# Shaping a nanobody against Cox17

Where a short loop of Cox17 turns into a helix, a proline offers its ring as a small nonpolar ledge. Cox17 is a copper chaperone for cytochrome c oxidase, and this version, from Schizosaccharomyces, was the target for a 118-residue nanobody. Every structure and outcome here was computed, with predictions standing in for experiments.

Target sequence: MSEKMPASDASAVQQPEQEEKPKPCCACPETRKARDACLLESKNGPIECAKLIEAHRKCMAQYGYEV

Starting nanobody: QVQLQESGGGLVQPGGSLRLSCAASGSISSIYAEGWYRQVPGKERELVATIFDDGSTLFADSARGRFTISRGNAKNTVYLQMNNLKPEDTAVYYCWSFRITGKNFMTWGQGTQVTVSS

In silico complex, binder last:
Amino acid sequence: MSEKMPASDASAVQQPEQEEKPKPCCACPETRKARDACLLESKNGPIECAKLIEAHRKCMAQYGYEV
Amino acid sequence: QVQLQESGGGLVQPGGSLRLSCAASGSISSIYAEGWYRQVPGKERELVATIFDDGSTLFADSARGRFTISRGNAKNTVYLQMNNLKPEDTAVYYCWSFRITGKNFMTWGQGTQVTVSS
């Protein structure tokens, strides 16, 4: 029973690219971190972080999320 | 264009609470994020809290655990609930909104004074 585990049918590891879609809260962690860090350090508001905001929105759009 | 009106500031004792409101009017359907900055005279502004259009939130470490940010049911008003206030929270609090439709727009409120005095 080598690998009879859920990997063949319910395998999140074997099929994540096709069916596993991260939840909105957790998708795109690197761009989310960059956006958040910029906002936390910004002194003149989110406009200073516009490029990082757009990068995160672009990443989220790959999963069909509108953010 | 979006116009913002703050309210709810005032004088409160340490340990007390205040709820700030930020009412938005105009083209509010395209707002990406709203939130609050504060500024102590002689110091740089700092972010206090952000709420994004998906409802997620972000807080500065100084606010985490004591403040919450939310939208009203009609989504034209953002609230900052400030609990367990400390003298170092004394500042002018500015609400802001950021729109991302077409071109990026920043709008600021006029500011509301919060004073926490022992």
């Amino acid at each position: 029973m080598s690998e009879k585990m859920p990997a063949s049918d319910a395998s999140a590891v074997q099929q994540p690219e096709q069916e596993e879609k991260p939840k909105p809260c957790c998708a795109c962690p690197e761009t989310r971190k960059a956006r958040d860090a910029c906002l936390l350090e910004s002194k003149n508001g989110p406009i200073e972080c516009a490029k990082l905001i757009e990068a995160h929105r672009k990443c989220m759009a790959q999963y069909g999320y509108e953010v | 264009q979006v116009q913002l009106q703050e309210s709810g500031g005032g004088l409160v004792q340490p340990g007390g609470s205040l709820r700030l409101s930020c009412a938005a009017s105009g083209s509010i359907s395209s707002i990406y994020a709203e939130g609050w900055y504060r500024q102590v005279p002689g110091k740089e502004r700092e972010l206090v809290a952000t709420i994004f259009d998906d409802g997620s939130t972000l807080f500065a470490d100084s606010a985490r655990g004591r403040f919450t940010i939310s939208r009203g049911n009609a989504k034209n008003t953002v609230y900052l609930q400030m609990n367990n206030l400390k003298p170092e929270d004394t500042a002018v609090y500015y609400c802001w909104s950021f729109r991302i439709t077409g071109k990026n727009f920043m709008t600021w409120g006029q500011g509301t004074q919060v004073t926490v005095s022992s």

Numbering runs sequentially along each chain, without an antibody scheme. The ledge is the target's Pro46, and in the starting model the nanobody's CDR3 loop gathered around it and neighboring Ile47. CDR2 lay against the target helix carrying Arg35, Asp36, Leu39 and Leu40, while CDR1 reached Arg35, Ile53, Arg57 and Val67. Framework residues touched the target loop from Ser42 to Gly45.

A script chose the mutations, always in the nanobody. Each design was built on the current lead, initially the starting sequence, and compared with it.

## 1. Positions 32, 96 and 106

Mutating tyrosine 32 to aspartate, tryptophan 96 to tyrosine and methionine 106 to isoleucine compromised predicted affinity. In CDR1, Asp32 formed a salt bridge with the target's Arg57 but gave up tyrosine's hydrogen bond to Arg35 and its packing on Ile53 and Val67. In CDR3, Tyr96 still met Pro46, while Ile106 lost Gly45. The new charge pair apparently could not cover the losses, and the lead stood.

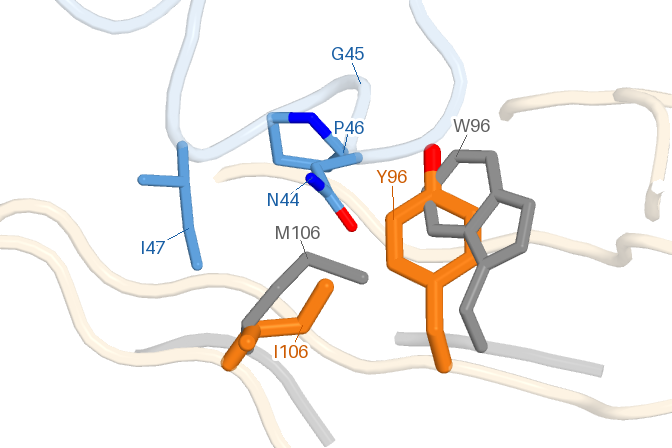
Methionine 106 to isoleucine and tryptophan 96 to tyrosine near Gly45, Pro46 and Ile47, with old side chains gray, new ones orange and target residues blue. Only one of the repeated predictions is pictured each time, with dashes for its possible hydrogen bonds; the text counts only contacts that most of the models share.

## 2. Positions 52 and 106

For predicted binding, phenylalanine 52 to glutamine with methionine 106 to tryptophan was severely detrimental. Phe52 in CDR2 had rested on the target's Arg35 and Leu39, and Met106 on Gly45, Pro46 and Ile47. The variant found no reliable pose and was dropped. Losing a nonpolar ring or crowding the ledge could each be responsible.

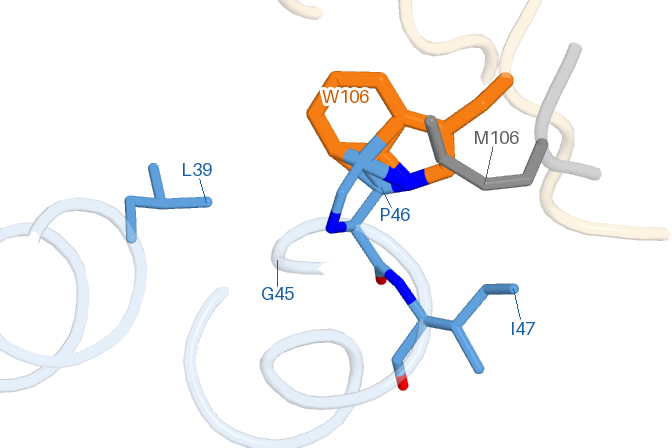
Methionine 106 to tryptophan beside the target's Gly45, Pro46 and Ile47.

## 3. Positions 58 and 98

For the variant with leucine 58 to tryptophan and phenylalanine 98 to isoleucine, modelled binding deteriorated sharply. Leu58 in CDR2 had fitted against the target's Asp36, Leu39 and Leu40, and Phe98 in CDR3 against Pro46, Ile47 and Ile53. Both replacements were hydrophobic, so shape may have been the problem, but the complex was too uncertain to tell. Neither was kept.

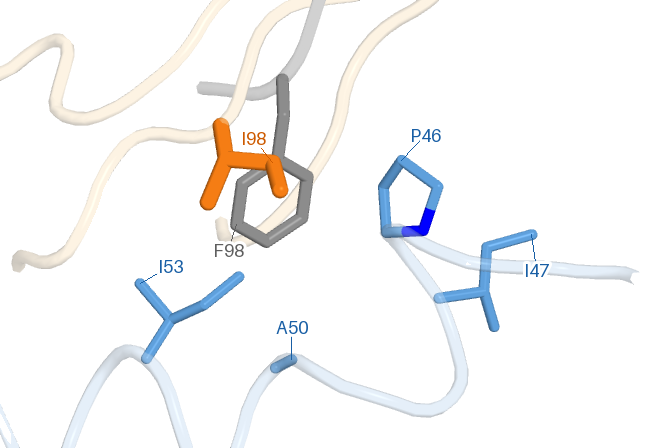
Phenylalanine 98 to isoleucine near the target's Pro46, Ile47 and Ile53.

## 4. Positions 32 and 52

Changing tyrosine 32 to phenylalanine and phenylalanine 52 to tyrosine weakened predicted affinity. In effect, a hydroxyl moved from one ring to another. Phe32 kept its packing but lost the hydrogen bond to the target's Arg35, while Tyr52 gained hydrogen bonds to Arg35 and Asp36. The contacts alone did not explain the decline, though the hydroxyl may simply have been worth more at 32. The lead stayed.

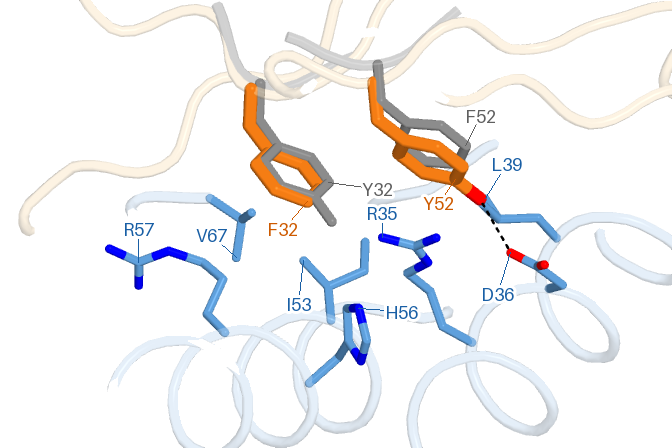
Tyrosine 32 to phenylalanine and phenylalanine 52 to tyrosine around the target's Arg35, Asp36 and Arg57.

## 5. Positions 52 and 96

Pairing phenylalanine 52 to tryptophan with tryptophan 96 to aspartate was highly detrimental to computed binding. The original rings had covered the target's Arg35 and Leu39 on one side and Pro46 on the other. No dependable pose emerged, and the pair was discarded. A carboxylate is a poor partner for a proline ring, although the added bulk at 52 could also have mattered.

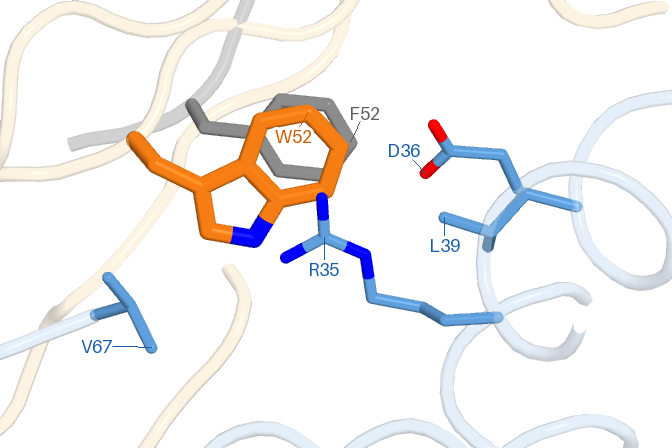
Phenylalanine 52 to tryptophan near the target's Arg35, Asp36 and Leu39.

## 6. Positions 98 and 106

With phenylalanine 98 to asparagine and methionine 106 to serine, predicted binding deteriorated. Both original side chains had touched the target's Pro46 and Ile47. Their small, polar replacements probably left that patch poorly covered, though the variant could not be placed with confidence. The lead was unchanged.

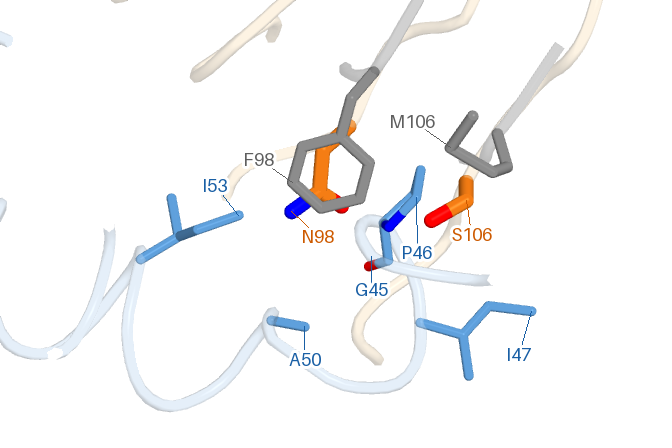
Methionine 106 to serine and phenylalanine 98 to asparagine around the target's Pro46, Ile47 and Ile53.

## 7. Positions 58, 59 and 104

Together, leucine 58 to glutamine, phenylalanine 59 to asparagine and asparagine 104 to histidine badly compromised predicted affinity. Leu58 had packed on the target's Asp36, Leu39 and Leu40, its neighbor Phe59 had only grazed Leu40, and Asn104 in CDR3 had touched Ile47. Turning polar opposite the leucines was a plausible cause, but no trustworthy pose was available to check. All three were set aside.

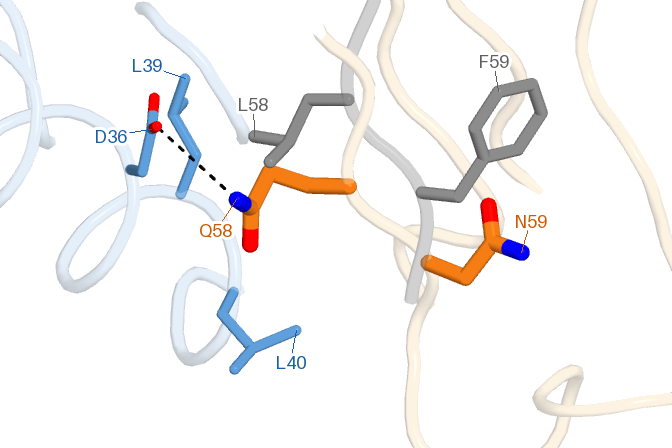
Leucine 58 to glutamine and phenylalanine 59 to asparagine facing the target's Asp36, Leu39 and Leu40.

## 8. Positions 56 and 104

For predicted binding, serine 56 to tryptophan with asparagine 104 to methionine was beneficial. Ser56 in CDR2 had made no consistent contact, whereas Trp56 packed on the target's Arg32 and hydrogen-bonded to Asp36. Met104 kept Ile47 and extended to Ala50 and Glu54, its long, flexible side chain apparently suiting that helix face. Either mutation could have driven the gain, and both entered the new lead.

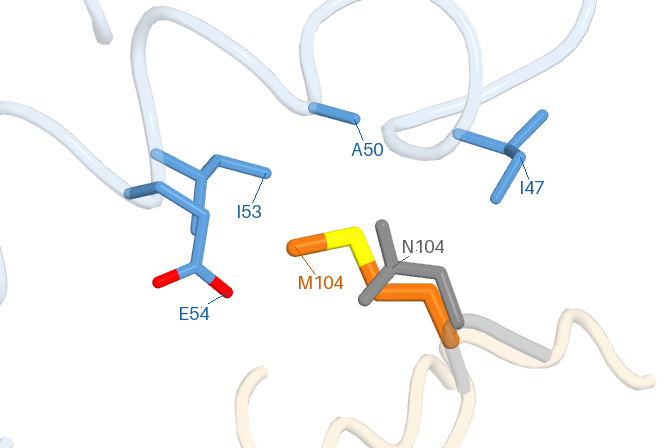
Asparagine 104 to methionine along the target's Ile47, Ala50, Ile53 and Glu54.

## 9. Positions 53, 96 and 98

For the variant with aspartate 53 to phenylalanine, tryptophan 96 to phenylalanine and phenylalanine 98 to leucine, modelled binding improved. Asp53 in CDR2 had lacked a steady partner, but Phe53 packed on the target's tail at Tyr65, Glu66 and Val67. Phe96 stayed on Pro46, and Leu98 retained only the target's Ile53, which Met104 now reached too. Framework Tyr37 shifted toward Pro46. The newly covered tail may have outweighed the lost packing, and this design became the lead.

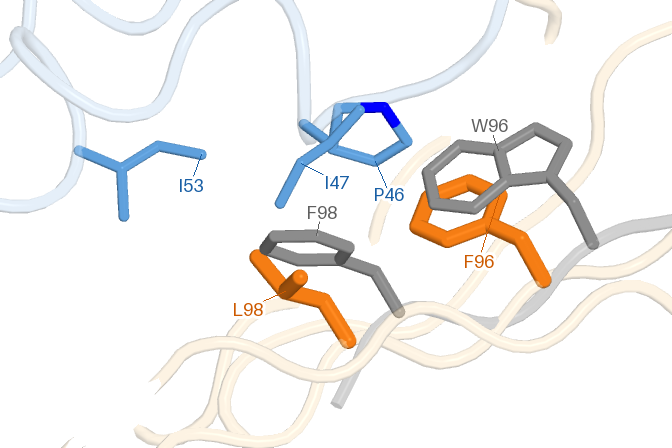
Phenylalanine 98 to leucine and tryptophan 96 to phenylalanine near the target's Pro46, Ile47 and Ile53.

## 10. Positions 53, 98 and 106

Mutating phenylalanine 53 to glycine, leucine 98 to lysine and methionine 106 to glutamine greatly compromised predicted affinity. The old side chains had met the target's tail, Ile53 and Pro46, respectively. Removing nonpolar surface at all three places probably cost too much. No convincing pose remained, and the current lead held.

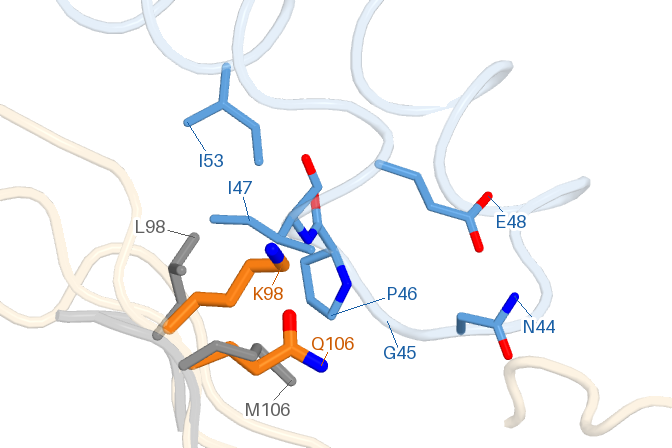
Leucine 98 to lysine and methionine 106 to glutamine, laid onto the earlier design's pose near the target's Pro46, Ile47 and Ile53.

## 11. Positions 56 and 106

Changing tryptophan 56 to serine and methionine 106 to glutamate was beneficial for predicted binding. The restored Ser56 lost tryptophan's hydrogen bond to the target's Asp36 and merely brushed Arg32 and Arg35. Met106 had by now touched only Pro46, but Glu106 packed along Gly45, Pro46 and Ile47 and hydrogen-bonded to the Ile47 backbone.

The first turn of a helix exposes backbone NH groups that welcome a carboxylate, which may explain the fit, although neither mutation was tested alone. The nanobody's Phe53 also reached the target's Met60. Both mutations were carried into the new lead.

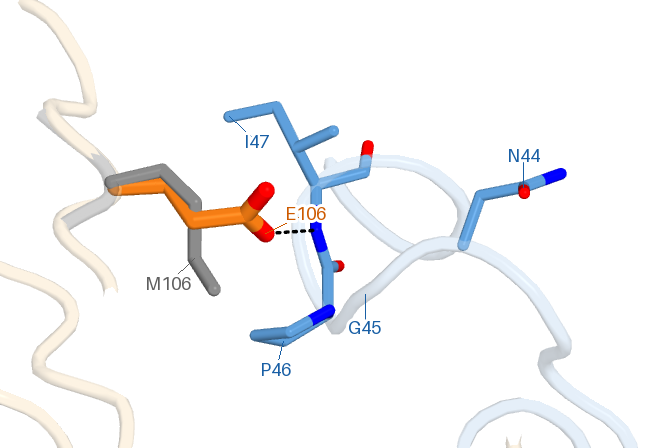
Methionine 106 to glutamate beside the target's Gly45, Pro46 and Ile47.

## 12. Positions 31 and 32

With isoleucine 31 to phenylalanine and tyrosine 32 to glycine, computed binding deteriorated. Ile31 in CDR1 had just skimmed the target's Val67, and Phe31 packed on Arg57. Gly32, however, kept none of tyrosine's contacts, and Phe53 slipped off the target's Met60 and Tyr65. A ring next door seemed an inadequate substitute, and the lead stayed.

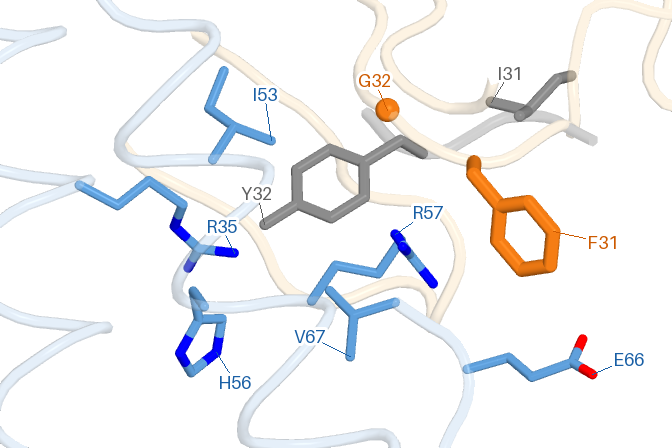
Tyrosine 32 to glycine and isoleucine 31 to phenylalanine near the target's Arg35, Arg57 and Val67.

## 13. Positions 53, 59 and 98

The mutations phenylalanine 53 to serine, phenylalanine 59 to threonine and leucine 98 to tyrosine lowered predicted affinity. Ser53 retained only a faint touch on the target's Val67, and the adjacent nanobody residue Asp54 lost its contacts with Pro24 and Met60. Position 59 remained marginal. Tyr98 added packing on Pro46 and Ile47, apparently too little to compensate. None was adopted.

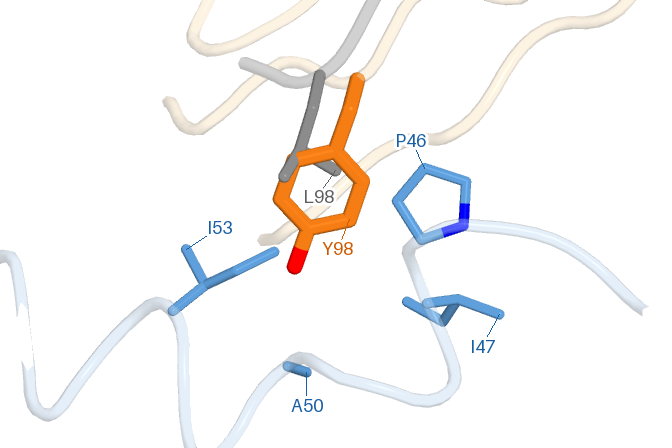
Leucine 98 to tyrosine near the target's Pro46, Ile47 and Ile53.

## 14. Positions 32 and 53

For modelled binding, tyrosine 32 to leucine with phenylalanine 53 to serine was strongly detrimental. Leu32 held only the target's Arg57, with no hydrogen bond to Arg35, and Ser53 held only Val67. The larger drop than in the previous design, which also carried Ser53, suggested that losing both rings was especially costly. The lead remained.

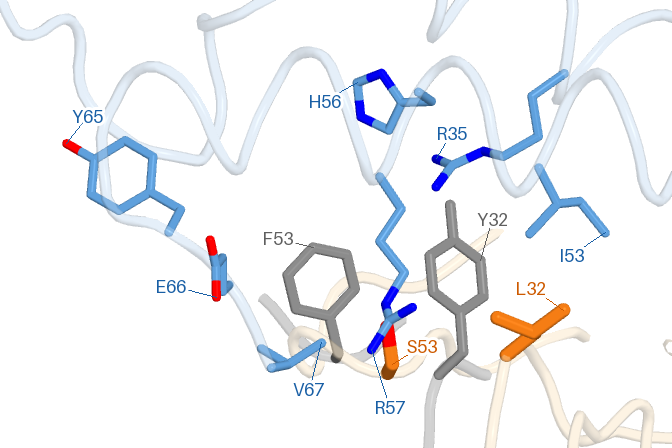
Tyrosine 32 to leucine and phenylalanine 53 to serine near the target's Arg35, Arg57, Tyr65 and Val67.

## 15. Positions 53 and 59

For the variant with phenylalanine 53 to aspartate and phenylalanine 59 to isoleucine, predicted binding deteriorated steeply. The nanobody's Asp53 made no lasting contact with the target's Met60 or tail, while Ile59, like phenylalanine, scarcely reached Leu40. That pointed toward position 53, where a carboxylate would suit neither the nonpolar surface nor nearby Glu66. The pair was rejected.

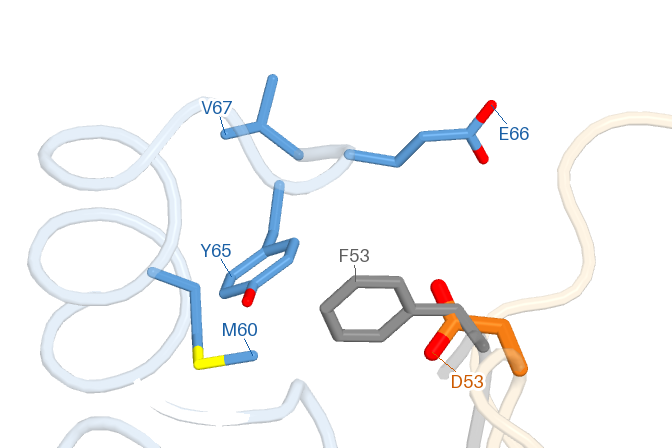
Phenylalanine 53 to aspartate facing the target's Met60, Tyr65, Glu66 and Val67.

## 16. Positions 58 and 98

Mutating leucine 58 to tyrosine and leucine 98 to phenylalanine severely compromised predicted affinity. The leucines had packed on the target's Asp36, Leu39 and Leu40, and on its Ile53, respectively. The variant had no credible pose. Since earlier leads had accommodated Phe98, suspicion fell more on Tyr58, though the surroundings had changed. Both leucines stayed.

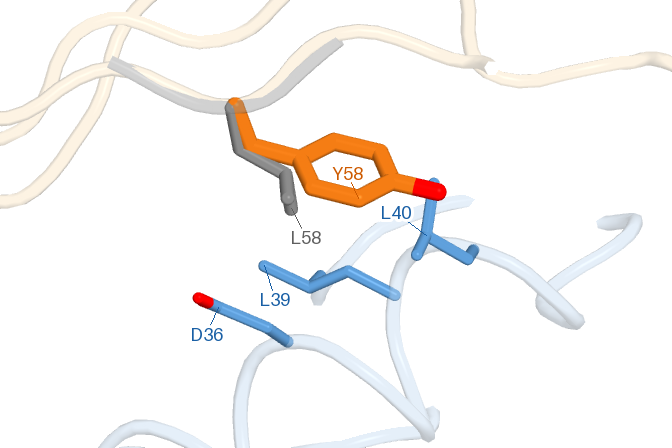
Leucine 58 to tyrosine, laid onto the earlier design's pose beside the target's Asp36, Leu39 and Leu40.

## 17. Positions 31 and 32

Combining isoleucine 31 to threonine with tyrosine 32 to lysine was deeply detrimental to predicted binding. Thr31 lost an already faint contact with the target's Val67. Lys32 surrendered tyrosine's hydrogen bond and most of its packing, and brought a positive charge close to Arg57. Repulsion probably compounded the missing ring, and the lead was retained.

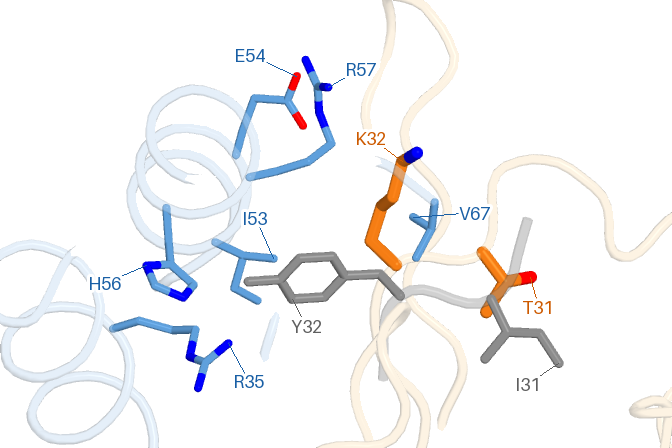
Tyrosine 32 to lysine and isoleucine 31 to threonine near the target's Arg35, Arg57 and Val67.

## What Cox17 wants from a binder

Design 11 was the best overall, with a confidently modelled interface and far better predicted binding than the start. It carried Phe53, Phe96, Leu98, Met104 and Glu106, with position 56 back at serine.

Final nanobody: QVQLQESGGGLVQPGGSLRLSCAASGSISSIYAEGWYRQVPGKERELVATIFFDGSTLFADSARGRFTISRGNAKNTVYLQMNNLKPEDTAVYYCFSLRITGKMFETWGQGTQVTVSS

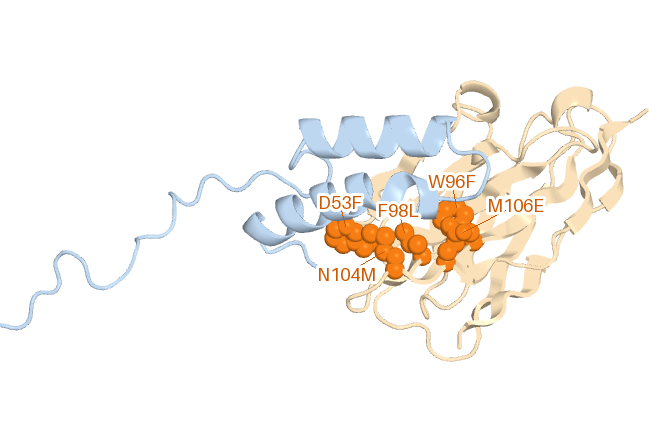
The final complex, with the target pale blue, the nanobody pale orange and side chains differing from the start as orange spheres.

Because mutations always came in groups, the lessons for single positions are inferences. The predictions favor two aromatic anchors on the nanobody: Tyr32, hydrogen-bonding to the target's Arg35 while packing on Ile53, Arg57 and Val67, and Phe53, covering Met60 and the tail. They also favor keeping Phe52 and Leu58 against the helix bearing Leu39, since every design that altered either fared worse.

Around the target's Pro46 and the helix it begins, the models prefer nonpolar side chains at nanobody positions 96, 98 and 104, with glutamate at 106 reaching the Ile47 backbone. Framework Tyr37 and Trp108 flank that ledge and Leu47 meets the target's leucines, though none was varied. Position 56 needs no large side chain.

The predictions argue against stripping the rings from 32 or 53, placing a positive charge beside the target's Arg57, putting a bulky or polar residue at 58, or introducing charge at 96 or 98.